Substitutions in a minibinder against the toxin HicA

Target, HicA from Campylobacterales: MASKDKLLKRIQNNPKAVSFADLQKLLEYNGFVLDRVKGSHHTFYKGDITFTIPYRKPVKEIYVKIALKFIQGDNQ

Starting 90-residue minibinder: MSEPTREAVSALKVLAERVKDKPTLKAGVINLISLLENNDDRDVAEVVASMLEMPRVKRFFKKAISEAGVPGELEKYEAIFDRFIEEVNQ

Here is the predicted structure of the unmutated complex.
Amino acid sequence: MASKDKLLKRIQNNPKAVSFADLQKLLEYNGFVLDRVKGSHHTFYKGDITFTIPYRKPVKEIYVKIALKFIQGDNQ
Amino acid sequence: MSEPTREAVSALKVLAERVKDKPTLKAGVINLISLLENNDDRDVAEVVASMLEMPRVKRFFKKAISEAGVPGELEKYEAIFDRFIEEVNQ
Repeated sequence: MASKDKLLKRIQNNPKAVSFADLQKLLEYNGFVLDRVKGSHHTFYKGDITFTIPYRKPVKEIYVKIALKFIQGDNQ
Repeated sequence: MSEPTREAVSALKVLAERVKDKPTLKAGVINLISLLENNDDRDVAEVVASMLEMPRVKRFFKKAISEAGVPGELEKYEAIFDRFIEEVNQ
């Protein structure tokens, strides 16, 4: 709700400065589940969507943008 | 970009066309292509390789490739992905 919307907006406004914890919260708010961790690789799934995000401080922008794409596309 | 990676990208582009009527699967394939084409980092290649090794992903790709019914095609693409994975995991 309001906290979900604030988190989404913060991440959208600055995708280069996203902590892994915040991105994981956003994914979980949108129904993604952390399935498996292998080293730095964290694999999330929801239905037919599966993707991996490497842990990093901050998360590489490319993975933030991928997560946003699946969150926004899946809300249809 | 190495030859195994170029072959993997080419194979993924064929798969994207084959699953174009399944937007969620197509988007996933396009993201793998984009990762490899726009990033020359080993870390990114490792992410793509780990995705290609997952049984769920393998089942989707096997189904999409096999639906065309082209003899030998499944073995060809499996070998391409296996060469890419092997290179990355060395």

The site on HicA combines a helical surface (Ile62, Tyr63, Ile66 and Phe70), neighboring strands (including His41, Thr43, Tyr45 and Ile49 to Thr52) and loop residues such as Asp48 and Lys60. The binder meets it mainly through helices 2 and 3. All structures and binding effects described here are computed, and experiments would be needed to confirm them. Each design is compared with the baseline, the best design up to that point.

The first design changes binder alanine 27 to leucine, and predicted affinity increases. Ala27, in helix 2, hardly reaches target Phe70, whereas leucine rests against the ring. The added nonpolar contact probably outweighs the loss of packing by binder Asn31 on Phe70 and Met51 on target Thr50. Leu27 enters the baseline.

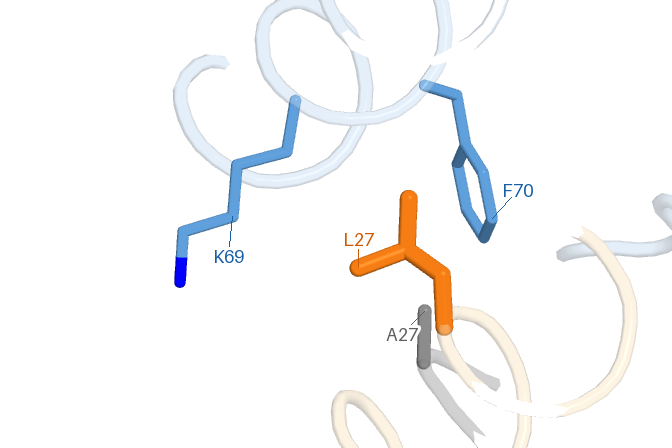
Alanine 27 (gray) to leucine (orange), with target Lys69 and Phe70 (blue). Throughout, dashed lines are the polar contacts of just the one model drawn; the text goes by what most predictions agree on, which may be fewer bonds.

Changing asparagine 31 to methionine together with valine 47 to histidine is predicted to diminish binding greatly. In the baseline, binder Asn31 touches target Ile66, while Val47 in helix 3 nestles among target His41, Thr52, Pro54 and Tyr63. The variant cannot be placed reliably. A larger, polar histidine may fit that pocket poorly, but the two effects cannot be separated.

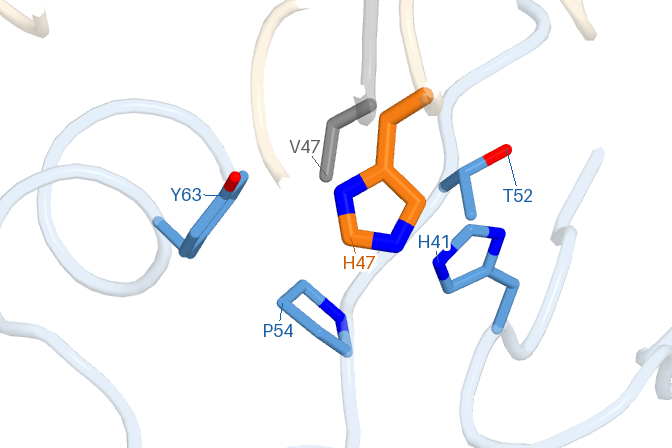
Valine 47 to histidine, with target His41, Thr52, Pro54 and Tyr63.

With valine 47 to serine alone, predicted affinity is much lower. Serine hydrogen bonds to the backbone of target Thr52 and still touches Tyr63, but gives up valine's packing against His41, Thr52 and Pro54. Despite a new salt bridge from binder Glu53 to target Lys38, polar gains apparently cannot compensate for an underfilled pocket.

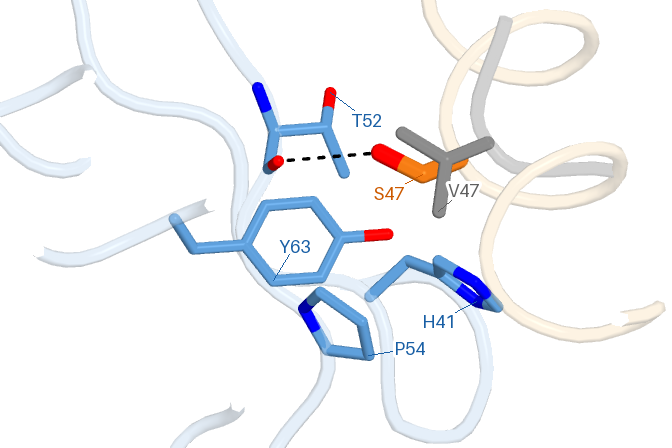
Valine 47 to serine, with target His41, Thr52, Pro54 and Tyr63.

Glycine 28 to tryptophan, in helix 2, is predicted to destabilize the complex. Glycine only grazes target Phe70; tryptophan lies against Ile49 and Phe70 and hydrogen bonds to the Thr50 backbone. However, binder Ser50 loses its hydrogen bond to target His41, so accommodating the large ring may disturb the fit elsewhere.

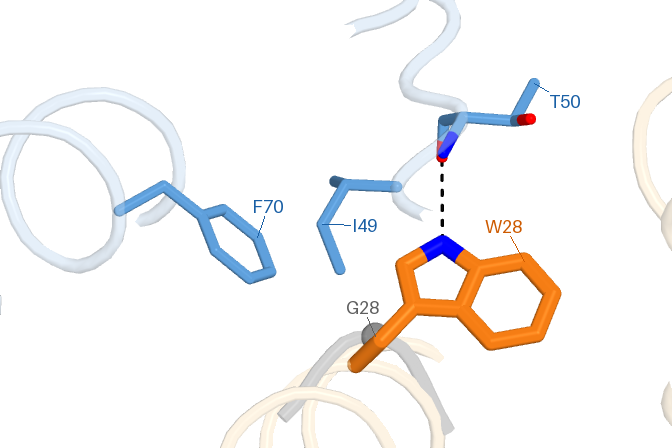
Glycine 28 to tryptophan, with target Ile49, Thr50 and Phe70.

Methionine 51 to tyrosine, in helix 3, sharply decreases predicted affinity. The flexible methionine lies along target strand residues Phe51 and Thr52. No dependable binding geometry emerges with tyrosine, whose rigid ring may be too bulky for this space.

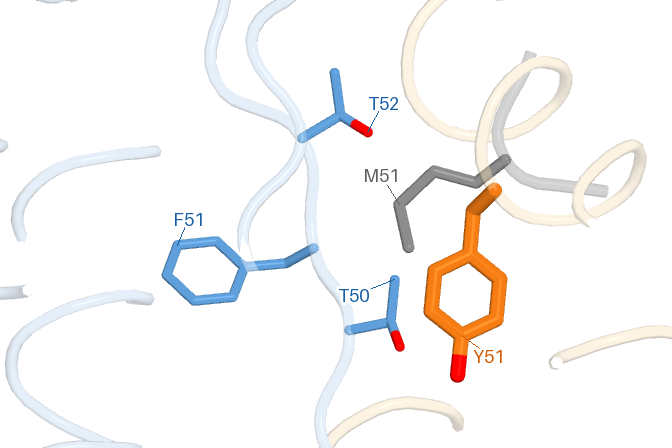
Methionine 51 to tyrosine, with target Thr50, Phe51 and Thr52.

The next design changes leucine 25 to lysine in helix 2, and predicted affinity is far lower. Leu25 makes only marginal contact with target Asp48. Lysine could in principle pair with that acid, yet the variant has no well-defined position on HicA. The contacts do not explain this loss.

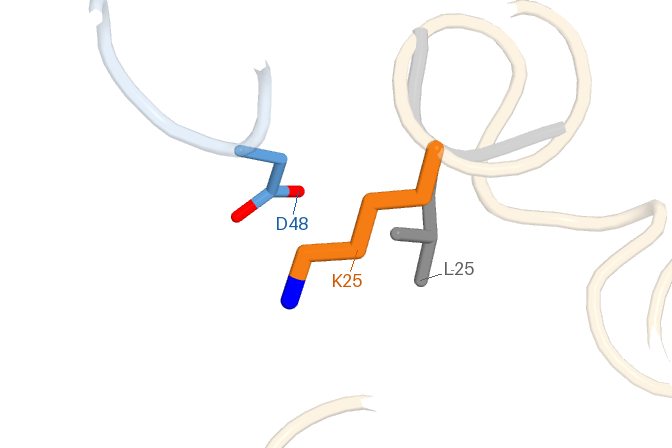
Leucine 25 to lysine, with the variant overlaid on the earlier pose near target Asp48.

Serine 50 to alanine, in helix 3, is predicted to diminish binding. Removing the hydroxyl eliminates the hydrogen bond to target His41, which alanine scarcely touches. Binder Leu35 also loses contact with target Tyr63. These losses seem to outweigh new hydrogen bonds from binder Arg56 to target Gly47 and Thr50.

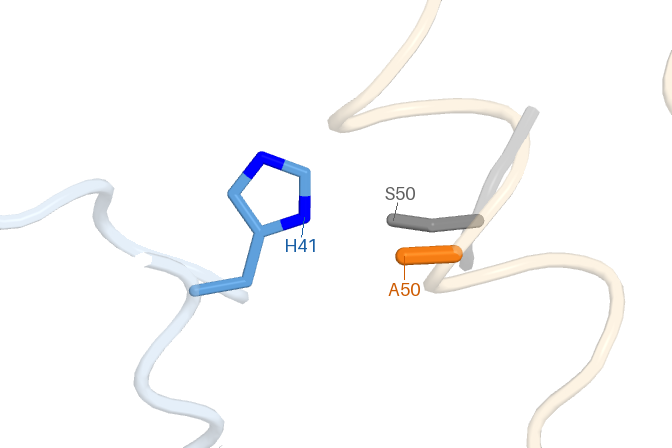
Serine 50 to alanine, with target His41.

For valine 47 to leucine, predicted affinity decreases steeply. Valine's fit among target His41, Thr52, Pro54 and Tyr63 gives way to an uncertain binding arrangement. Since leucine is also nonpolar, the pocket appears to select for size and shape as well as hydrophobicity.

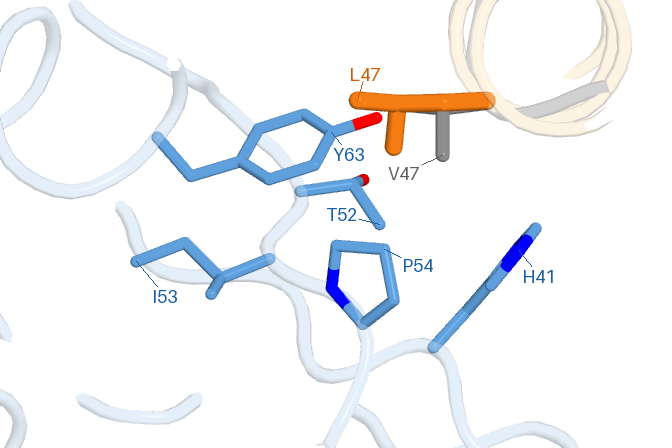
Valine 47 to leucine, with the variant overlaid on the earlier pose among target His41, Thr52, Ile53, Pro54 and Tyr63.

Combining aspartate 43 to glutamate with phenylalanine 61 to leucine is predicted to stabilize the complex. In helix 3, the longer Glu43 keeps aspartate's salt bridge to target Lys60, adds packing against Pro54 and Lys60, and hydrogen bonds to Tyr63. Binder position 61, in helix 4, has no persistent target contact with either side chain. Elsewhere, binder Asn38 and Val44 replace Leu35 against target Ile62, and the Ser50 hydrogen bond disappears. Glutamate's reach is a plausible explanation, although neither substitution is tested alone. Both join the baseline.

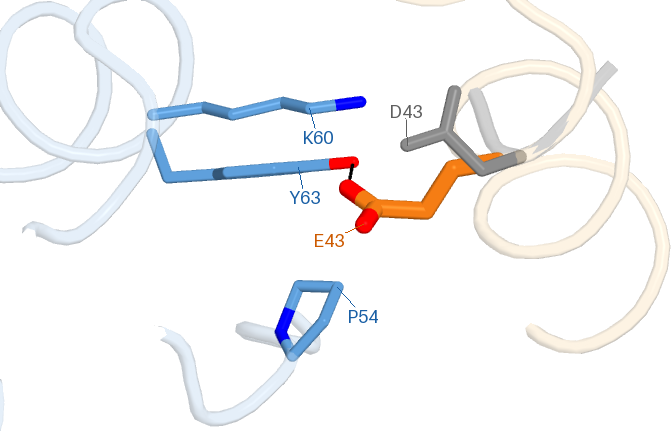
Aspartate 43 to glutamate, with target Pro54, Lys60 and Tyr63.

Glutamate 43 to tryptophan makes predicted affinity much lower. The uncharged ring retains none of glutamate's interactions with target Pro54, Lys60 and Tyr63. The binder also shifts, moving its Asn31 and Leu35 from the target helix toward the strand at Thr52, which suggests that the acid helps fix its orientation.

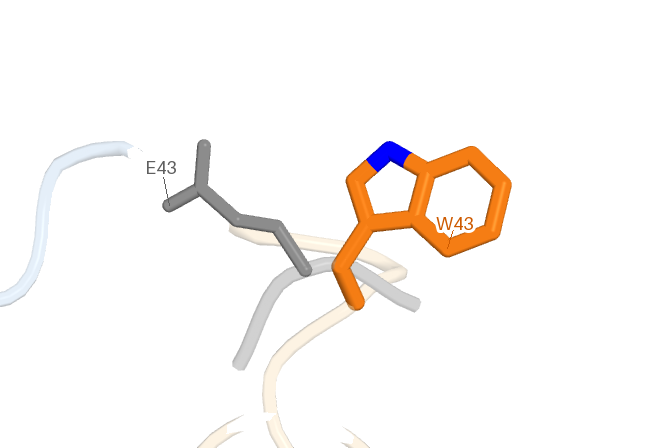
Glutamate 43 to tryptophan, with the old binder overlaid on the new pose and no target residue close enough to draw.

Methionine 54 to leucine, paired with arginine 56 to tryptophan, is predicted to destabilize the complex severely. Binder loop residue 54 trades target Thr43 for Arg36. In helix 4, Trp56 contacts target Arg36 and Thr50, but lacks arginine's salt bridge to Asp35 and packing against Tyr45. The lost charge pair may matter, though either substitution could be responsible.

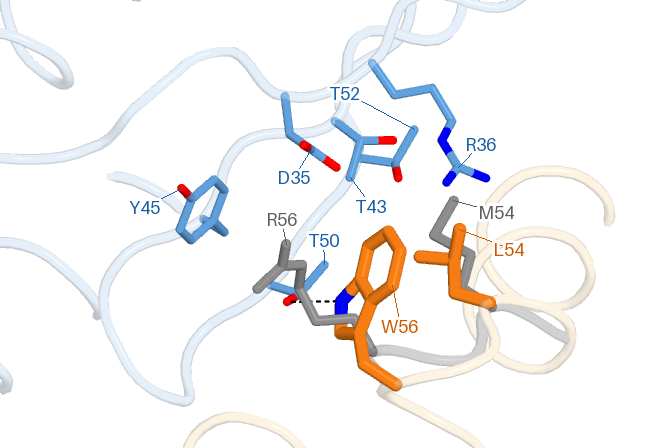
Arginine 56 to tryptophan and methionine 54 to leucine, with target Asp35, Arg36, Thr43, Tyr45 and Thr50.

Glycine 28 to alanine with asparagine 38 to tyrosine, both in helix 2, leaves predicted affinity about the same. Alanine makes fuller contact with target Phe70, and tyrosine touches target Ile62 as asparagine does, while binder Val44 loses Ile62. Small gains and losses may cancel, and neither substitution is retained.

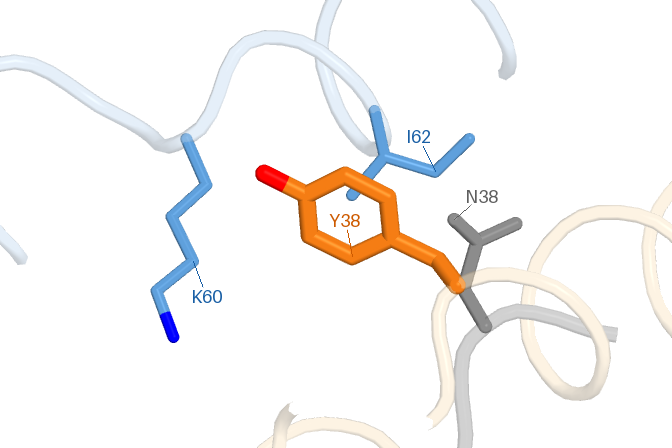
Asparagine 38 to tyrosine, with target Lys60 and Ile62.

With leucine 27 to tryptophan, predicted affinity is essentially unchanged. The ring extends beyond target Phe70 to Lys69 and Gly73, while binder Val44 again loses target Ile62. Leucine may already supply most of the useful packing here, and it stays in the baseline.

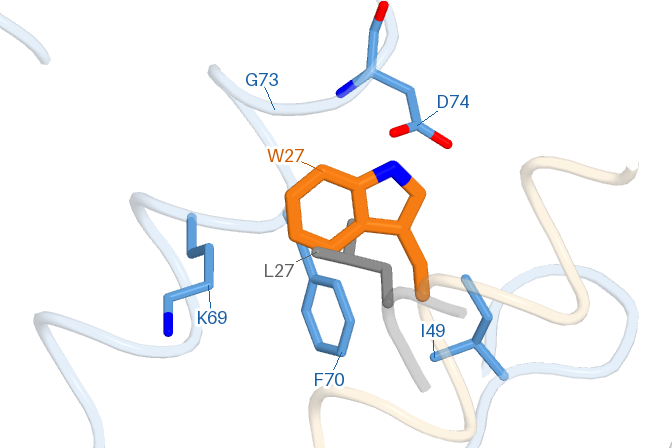
Leucine 27 to tryptophan, with target Lys69, Phe70 and Gly73.

Asparagine 31 to alanine, in helix 2, is predicted to boost binding. Asparagine lies against target Ile66 and Phe70, whereas alanine touches only Phe70. Added contact therefore cannot explain the gain; removing a polar amide from a hydrophobic surface may reduce the cost of shedding water. Ala31 is carried forward.

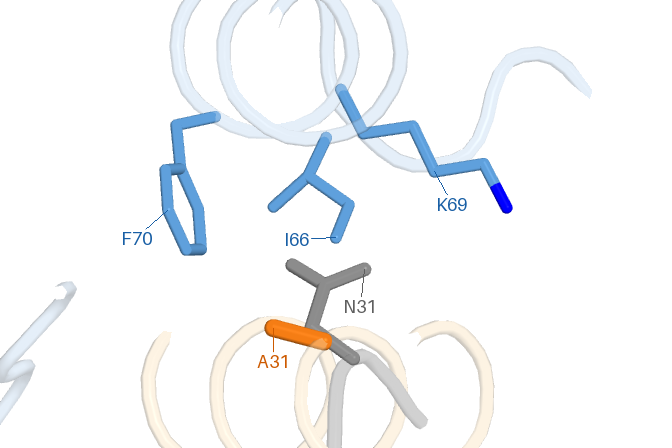
Asparagine 31 to alanine, with target Ile66, Lys69 and Phe70.

Changing arginine 56 to leucine greatly decreases predicted affinity. In this baseline, arginine stretches across target Tyr45 and Thr50, but the leucine variant yields no trustworthy model of the complex. A shorter, nonpolar side chain probably suits this polar strand surface poorly.

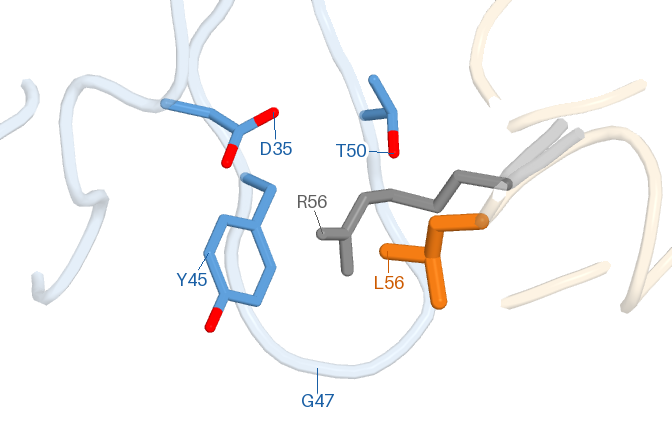
Arginine 56 to leucine, with target Asp35, Tyr45, Gly47 and Thr50.

When leucine 27 to alanine is combined with methionine 51 to serine, predicted affinity is far lower. Alanine keeps contact with target Phe70 but loses Gly73, and serine hardly reaches target Thr52, where methionine packs. Binder Glu43 also loses its hydrogen bond to target Tyr63. Both shortened side chains may contribute, although only the alanine and leucine comparison at position 27 is tested separately.

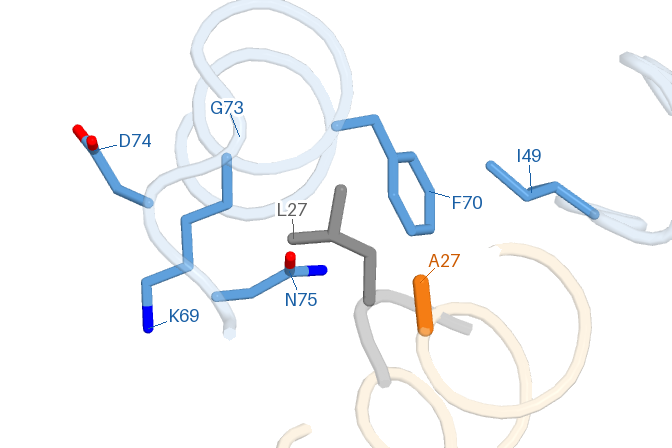
Leucine 27 to alanine, with target Lys69, Phe70 and Gly73.

The best design overall carries alanine 27 to leucine, asparagine 31 to alanine, aspartate 43 to glutamate and phenylalanine 61 to leucine. Its predicted affinity is much higher than that of the starting design, and its interface is modelled with confidence.

Final sequence: MSEPTREAVSALKVLAERVKDKPTLKLGVIALISLLENNDDREVAEVVASMLEMPRVKRFLKKAISEAGVPGELEKYEAIFDRFIEEVNQ

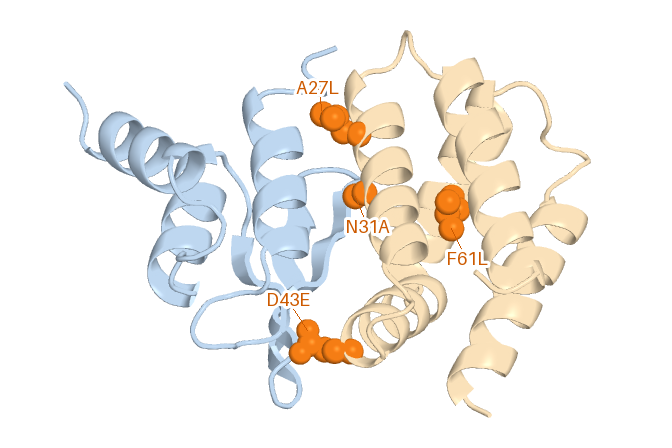
The final complex, with HicA in pale blue, the binder in pale orange and side chains that differ from the start as orange spheres.

Against HicA's helical surface, the predictions favor nonpolar binder residues: leucine at 27 (tryptophan does about as well) and alanine at 31 beside target Phe70, with Leu35 covering target Tyr63 and Ile66. On binder helix 3, they favor an acid at 43 to pair with target Lys60, a compact valine in the pocket at 47, and a flexible methionine at 51 along the strand. Arginine is preferred at 56, facing target Tyr45 and Thr50. The predictions argue against serine or leucine at binder position 47, large rings at 28, 43 or 51, lysine at 25, alanine at 50 and nonpolar replacements at 56. Overall, they reward a match of shape and polarity more than additional contact.